Side-chain swaps in a minibinder against an HPr domain-containing protein

The target is the HPr domain-containing protein of Anaerostipes caccae, or possibly one domain of it.

Target sequence: MYLPPCFLLSLFADLYFIHFIRFLSIYSYEKFDFPLKKLYHDIASAKKKGVFDMKTYKILLDSIDKVKDFVNLINRFKSEIDLASGRYVVDAKSIMGIFSLELSKPLLLTVYGEDELEDIENALNPFILD

Starting minibinder: SLRRELLEIYLQALEIMLAIVEDDVPNDPDARAARAELEEAKRRVEEALKNPDNLPSYSEIARIVMPAFIAFDDYAVKKQQ

Folding the sequences together gives this model.
């Protein structure tokens, strides 16, 4: 299965990280024993805390009015939110950053954390593609 | 914070990746390219951790580490072949 690296940058970083962890389980058994045990422990602890929690949506912002409405809605939230187009990732709250993207195509929006997720989904509904 | 913990986990991974590629650096151009990217990512992660009250965003963290993760993966795939 092929996933373009630029379209899913944050998720793709996690996938490369998982691939690296699998590589370590095969590659060297004793040379890195303590650093690996520490790394695996810290990953497990961080996962329980939600360090790796994120949710993605496909949206379309193909007019200036949509971008303005989107930025106004999104800036109400404290959660970090990214927009990606191919390899380019920008802060979803930055109108200037958004205009640097290819807006004629669907964008990947990523919300980090769960605290405001339901409210953000409701606000995003007019922009979400199915 | 969650971003600080992510950066600390990525730093541990980058250090292990660097140790792995170093054995091949004299003889493998992919290992040398990976070391260069890994060292730059490590430097930027360490710099970010010096300012815990103003950590980079998740998207900035991804931009810092992705070149290194990609370069290491290229090296690792070829080594497994």

Every structure and outcome described here is a computed prediction, and none has been measured.

The variant Ser59Gln, in the binder's third helix, ranks better than the starting design. Ser59 meets the target only through a backbone hydrogen bond to Glu80, whereas Gln59 lies against target Phe7 and hydrogen-bonds to target Tyr112. The longer side chain probably helps by carrying a polar group to partners that serine cannot reach. Although binder Ile20 loses touch with target Phe23, this variant becomes the reference, the best design so far and the basis for further swaps.

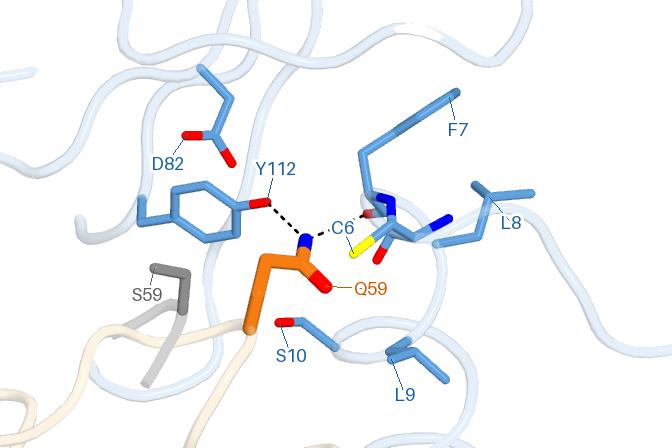
Ser59Gln near target Phe7 and Tyr112, with the old side chain in gray, the new one in orange and target residues in blue. Each close-up shows one of several predicted models, with close polar atoms joined by dashes; the text counts only contacts that most of the models share.

Ile9Leu, in the first helix, ranks about level with the reference. Both side chains touch target Asp42 and Ile43, and leucine trades target Phe17 for Phe52. This largely hydrophobic site appears to accept either isomer, and the reference keeps Ile9.

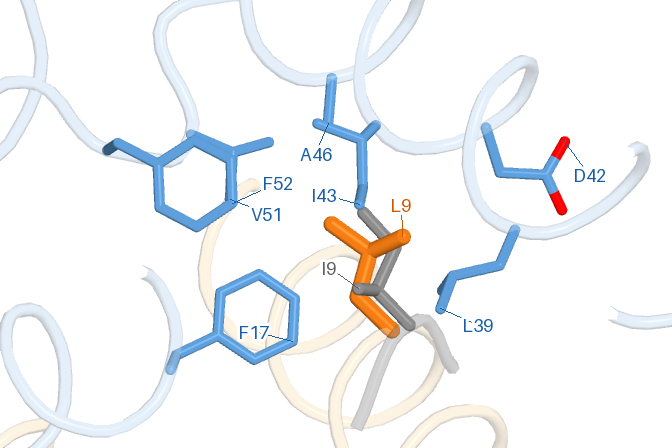
Ile9Leu among target Phe17, Asp42, Ile43 and Phe52.

The third-helix pair Ile70Met+Asp73His ranks better. Met70 retains isoleucine's contact with target Tyr16 and extends to Met1 and Leu3 at the target's N-terminus. His73 also stays against Tyr16, and rests on target His19 where aspartate made a hydrogen bond. Elsewhere, binder Ile20 regains target Phe23, while binder Tyr10 loses its hydrogen bond to target Asp14. A flexible hydrophobic chain and a ring plausibly suit this aromatic-rich surface, but neither swap can be credited separately. Both are carried forward.

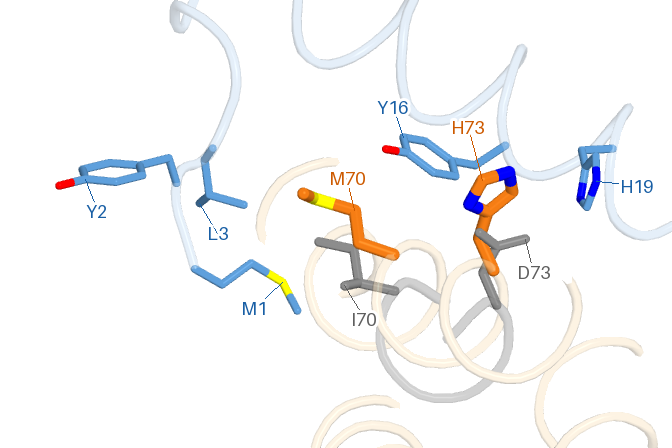
Ile70Met+Asp73His beside target Met1, Leu3, Tyr16 and His19.

With Arg3Leu, near the start of the first helix, the design ranks far worse. Arg3 lies along target Glu80 and forms a salt bridge with it, while leucine touches target Val89 instead. Binder Tyr58 also loses its side-chain contact with Glu80. A new hydrophobic contact seems a poor substitute for a positive charge beside this acidic residue, and Arg3 stays.

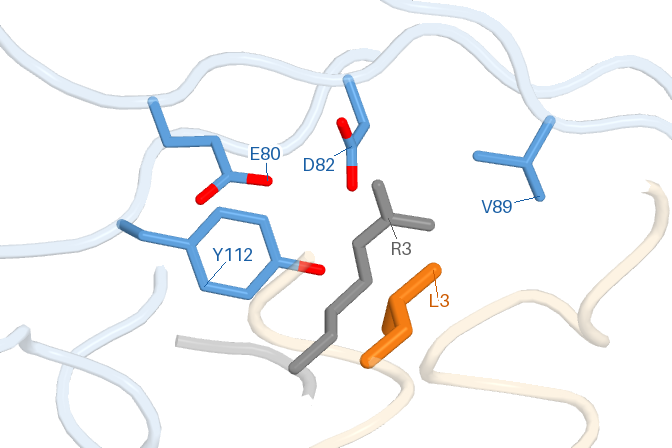
Arg3Leu near target Glu80 and Val89.

Pro67Val ranks worse and is set aside. Proline, in the third helix, touches target Leu3, and valine keeps that contact while adding target Met1. Binder Ile16 parts from target Phe32, but the local contacts do not explain the decline. Proline may give the helix a shape that suits this surface.

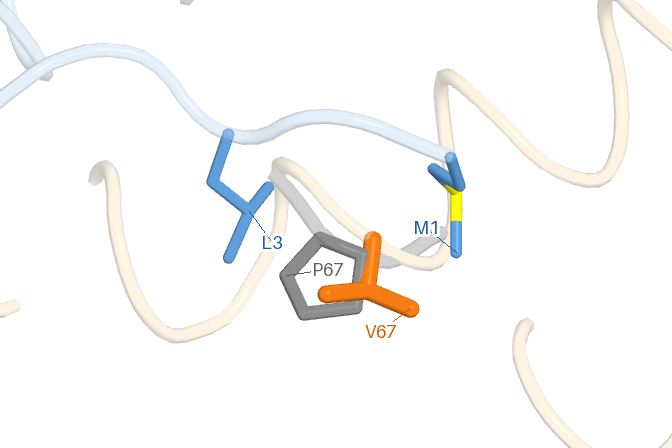
Pro67Val next to target Met1 and Leu3.

The first-helix swap Tyr10Trp ranks far worse. Tyrosine rests against target Phe17, whereas tryptophan meets target Phe12 and the whole binder shifts. Binder Ile16 and Ile20 come away from target Phe20 and Phe23, respectively. The larger ring system probably cannot fit where tyrosine does without disturbing the rest of the helix, so the reference is unchanged.

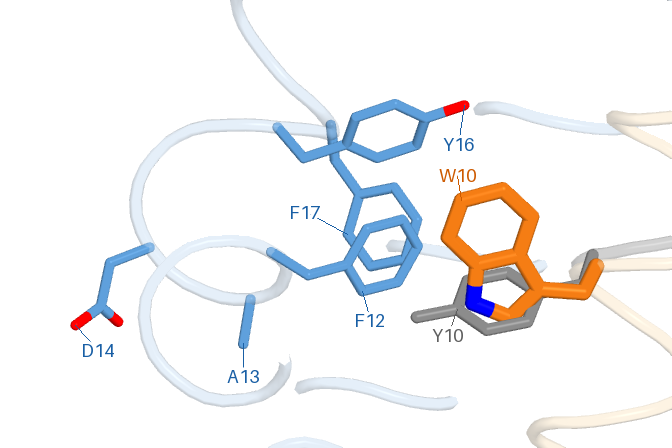
Tyr10Trp near target Phe12 and Phe17.

Ala62Val, in the third helix, also ranks worse. Valine preserves alanine's contact with target Leu9 and adds target Ala13, but binder Tyr58 loses a backbone hydrogen bond to target Ser10, and binder Ala13 leaves target Phe17. The likely reason is that the helices approach too closely here for a larger side chain. Alanine is retained.

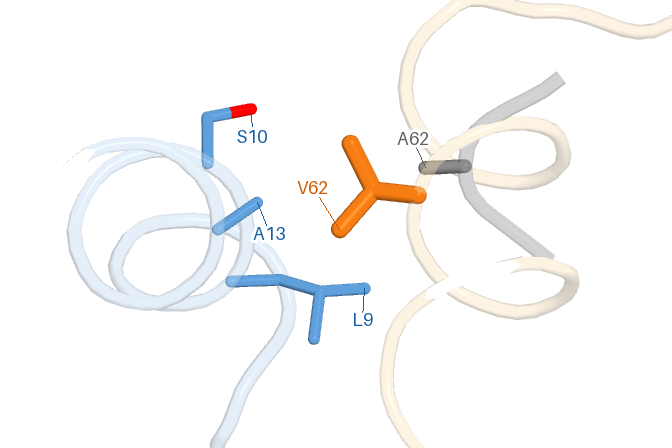
Ala62Val facing target Leu9, Ser10 and Ala13.

Ile9Leu+Ala13Gln ranks far worse and is not kept. In the reference, binder Ile9 sits among target Phe17, Asp42, Ile43 and Phe52, and binder Ala13 lies against target Phe17 and Phe20. The variant has no reliably predicted placement, so its contacts cannot be read. Because Ile9Leu was neutral in an earlier reference, suspicion falls on a long polar glutamine crowding the aromatic rings, although that swap is not tested alone.

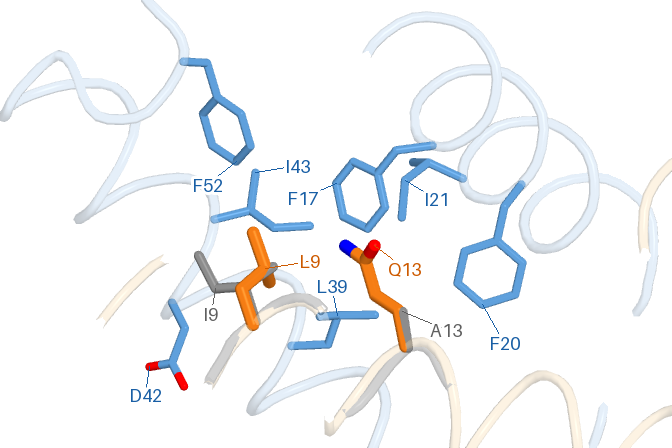
Ile9Leu+Ala13Gln near target Phe17, Phe20 and Ile43, with the variant laid onto the earlier design's pose.

Tyr58Arg, early in the third helix, ranks better. Like tyrosine, arginine lies against target Glu80 and Tyr112 and makes a backbone hydrogen bond to Glu80. It gives up the backbone bond to target Ser10 and gains a hydrogen bond to the backbone of target Val51. Its long stem can apparently stand in for the ring while its tip reaches a loop, and its charge may suit the neighborhood of Glu80. This variant becomes the reference.

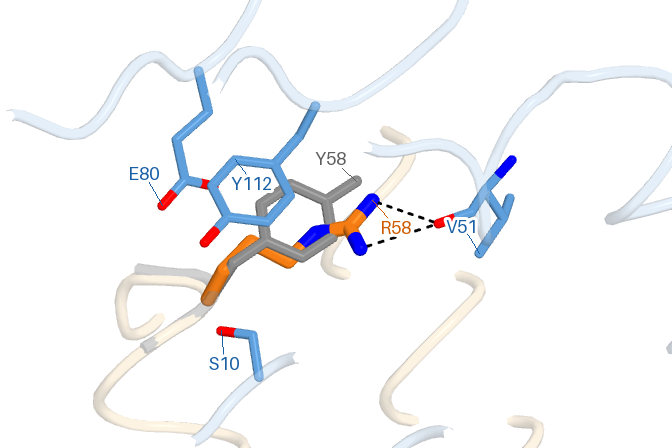
Tyr58Arg among target Ser10, Val51, Glu80 and Tyr112.

Phe69Ala leaves the design ranking far worse. The phenylalanine projects from the third helix onto target Ala13, Tyr16 and Phe17, whereas alanine holds no consistent contact with the target. Binder Tyr10 loses Phe17 as well. Removing the ring probably leaves a hollow in the hydrophobic center of the interface, and Phe69 remains.

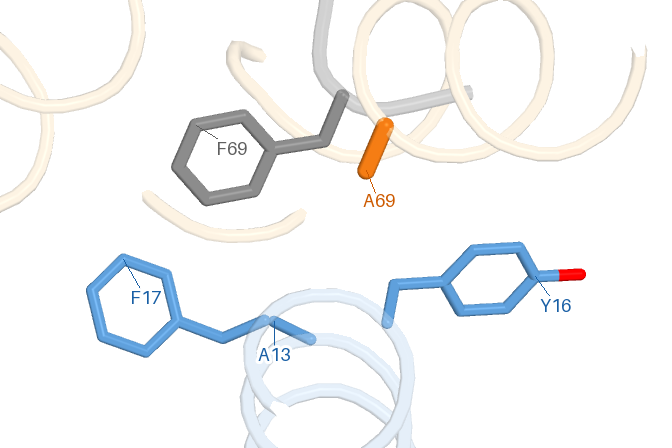
Phe69Ala opposite target Ala13, Tyr16 and Phe17.

Glu5Val, in the first helix, ranks worse. Glutamate runs alongside target Lys49 and forms a salt bridge with it, while valine touches target Val51 instead. As at position 3, a charge pair seems worth more than a small hydrophobic contact, so the reference keeps Glu5.

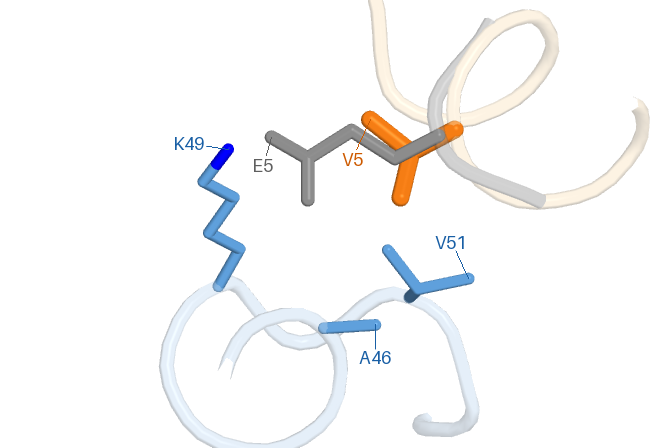
Glu5Val near target Lys49 and Val51.

Met17Gln ranks better and is adopted into the reference. Both side chains reach from the first helix to target Phe20, so the contacts do not account for the gain. One possibility is that the position is partly exposed, letting glutamine lean on the ring while its amide faces water.

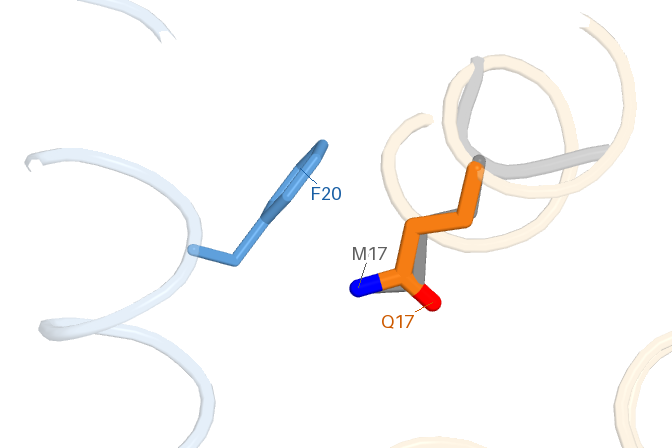
Met17Gln beside target Phe20.

Gln59Ser, which restores the starting residue, ranks far worse. In the current reference, Gln59 hydrogen-bonds to target Ser10, Asp82 and Tyr112 and touches target Val89. Serine keeps only the bond to Asp82. This supports the inference that glutamine's reach and its amide, which can both donate and accept hydrogen bonds, suit this polar site. Gln59 stays.

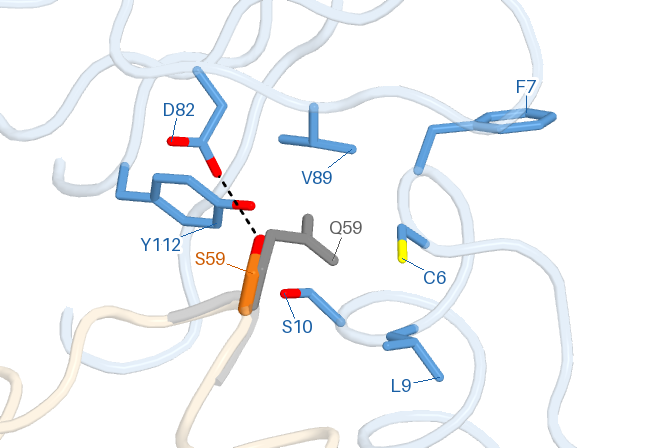
Gln59Ser among target Ser10, Asp82, Val89 and Tyr112.

The double reversion Arg58Tyr+Gln59Ser likewise ranks far worse and is discarded. It removes the arginine that links target Val51, Glu80 and Tyr112 together with the glutamine that bonds to target Ser10, Asp82 and Tyr112, and the prediction no longer settles on a trustworthy binding position. Since Gln59Ser is very costly alone, the share due to Arg58Tyr is uncertain.

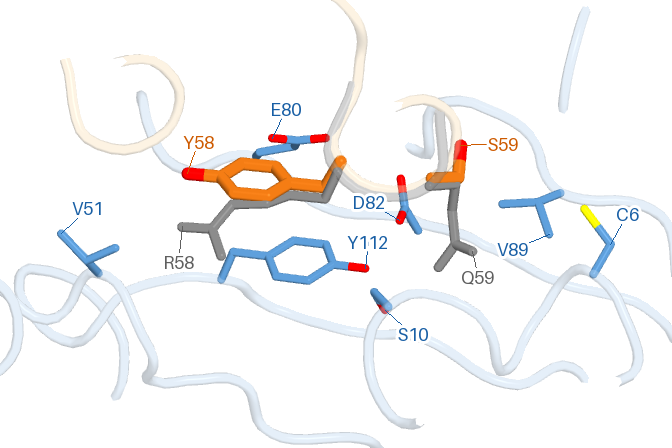
Arg58Tyr+Gln59Ser near target Val51, Glu80, Asp82 and Tyr112, with the variant laid onto the earlier design's pose.

Tyr10Arg ranks worse. Arginine forms a salt bridge with target Asp14 but abandons tyrosine's contact with target Phe17. Tryptophan loses that same contact, which suggests that a ring sized to sit against Phe17 matters more here than added charge or bulk. Tyr10 is retained.

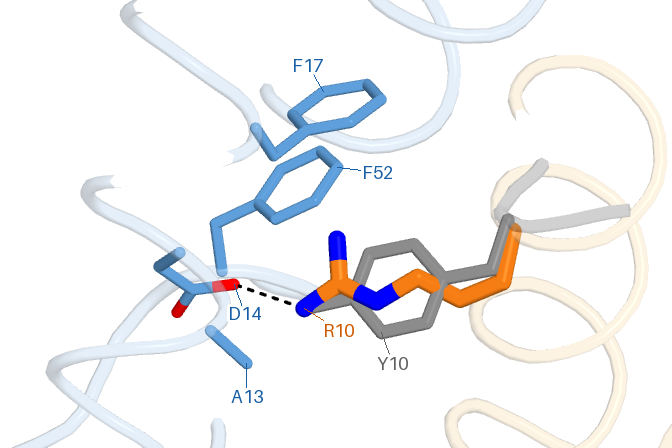
Tyr10Arg near target Asp14 and Phe17.

With Ala62Met, the design ranks far worse. Like valine, methionine adds target Ala13 to the existing contact with target Leu9, but binder Gln59 now loses its hydrogen bonds to target Ser10 and Tyr112. Extra bulk probably pushes this end of the third helix off its polar partners, and Ala62 stays.

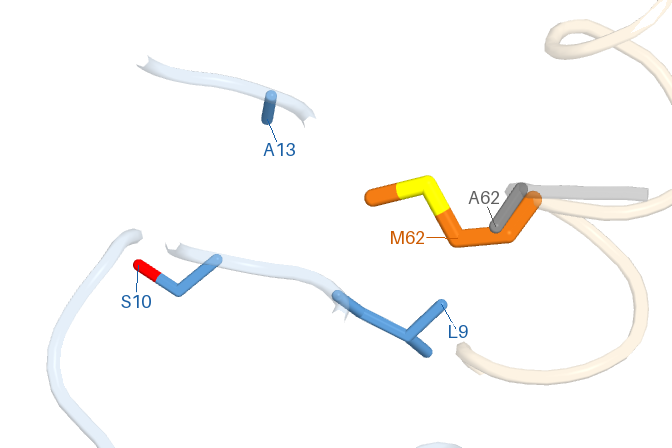
Ala62Met facing target Leu9, Ser10 and Ala13.

The best design overall is therefore the reference carrying Tyr58Arg+Ser59Gln+Ile70Met+Asp73His together with Met17Gln. It ranks far better than the starting design, and its interface is predicted with confidence.

Final minibinder: SLRRELLEIYLQALEIQLAIVEDDVPNDPDARAARAELEEAKRRVEEALKNPDNLPSRQEIARIVMPAFMAFHDYAVKKQQ

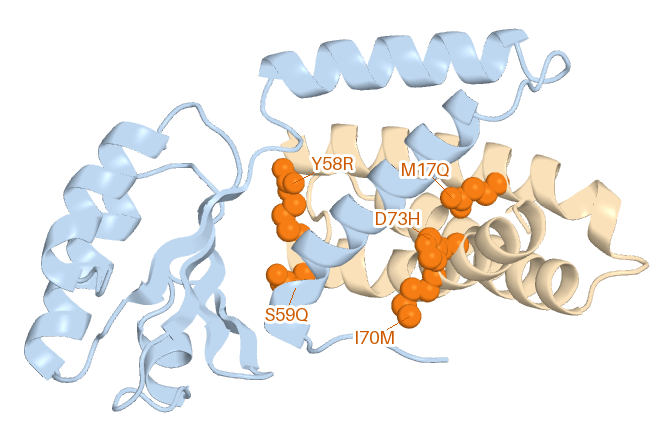
The final complex, with the target in pale blue, the binder in pale orange and side chains that differ from the start as orange spheres.

The predictions favor a binder whose first and third helices cover the target's hydrophobic face around Tyr16, Phe17, Phe20 and Phe23. On the binder, this calls for phenylalanine at 69, tyrosine at 10 and isoleucine or leucine at 9, with alanine at 62 and probably at 13, where space appears tight. Binder Ile16 and Ile20 extend the modelled hydrophobic contact, though neither is varied. Met70 and His73 are favored as a pair, proline is preferred to valine at 67, and glutamine to methionine at 17.

Around that core, the predictions favor long polar side chains with specific partners: binder Arg3 for target Glu80, Glu5 for target Lys49, Arg58 for target Glu80 and the Val51 backbone, and Gln59 for target Ser10, Asp82 and Tyr112. They argue against replacing the salt bridges at 3 and 5 with hydrophobic residues, shortening the side chains at 59 and 69, enlarging the one at 62, or giving up the contact between position 10 and target Phe17.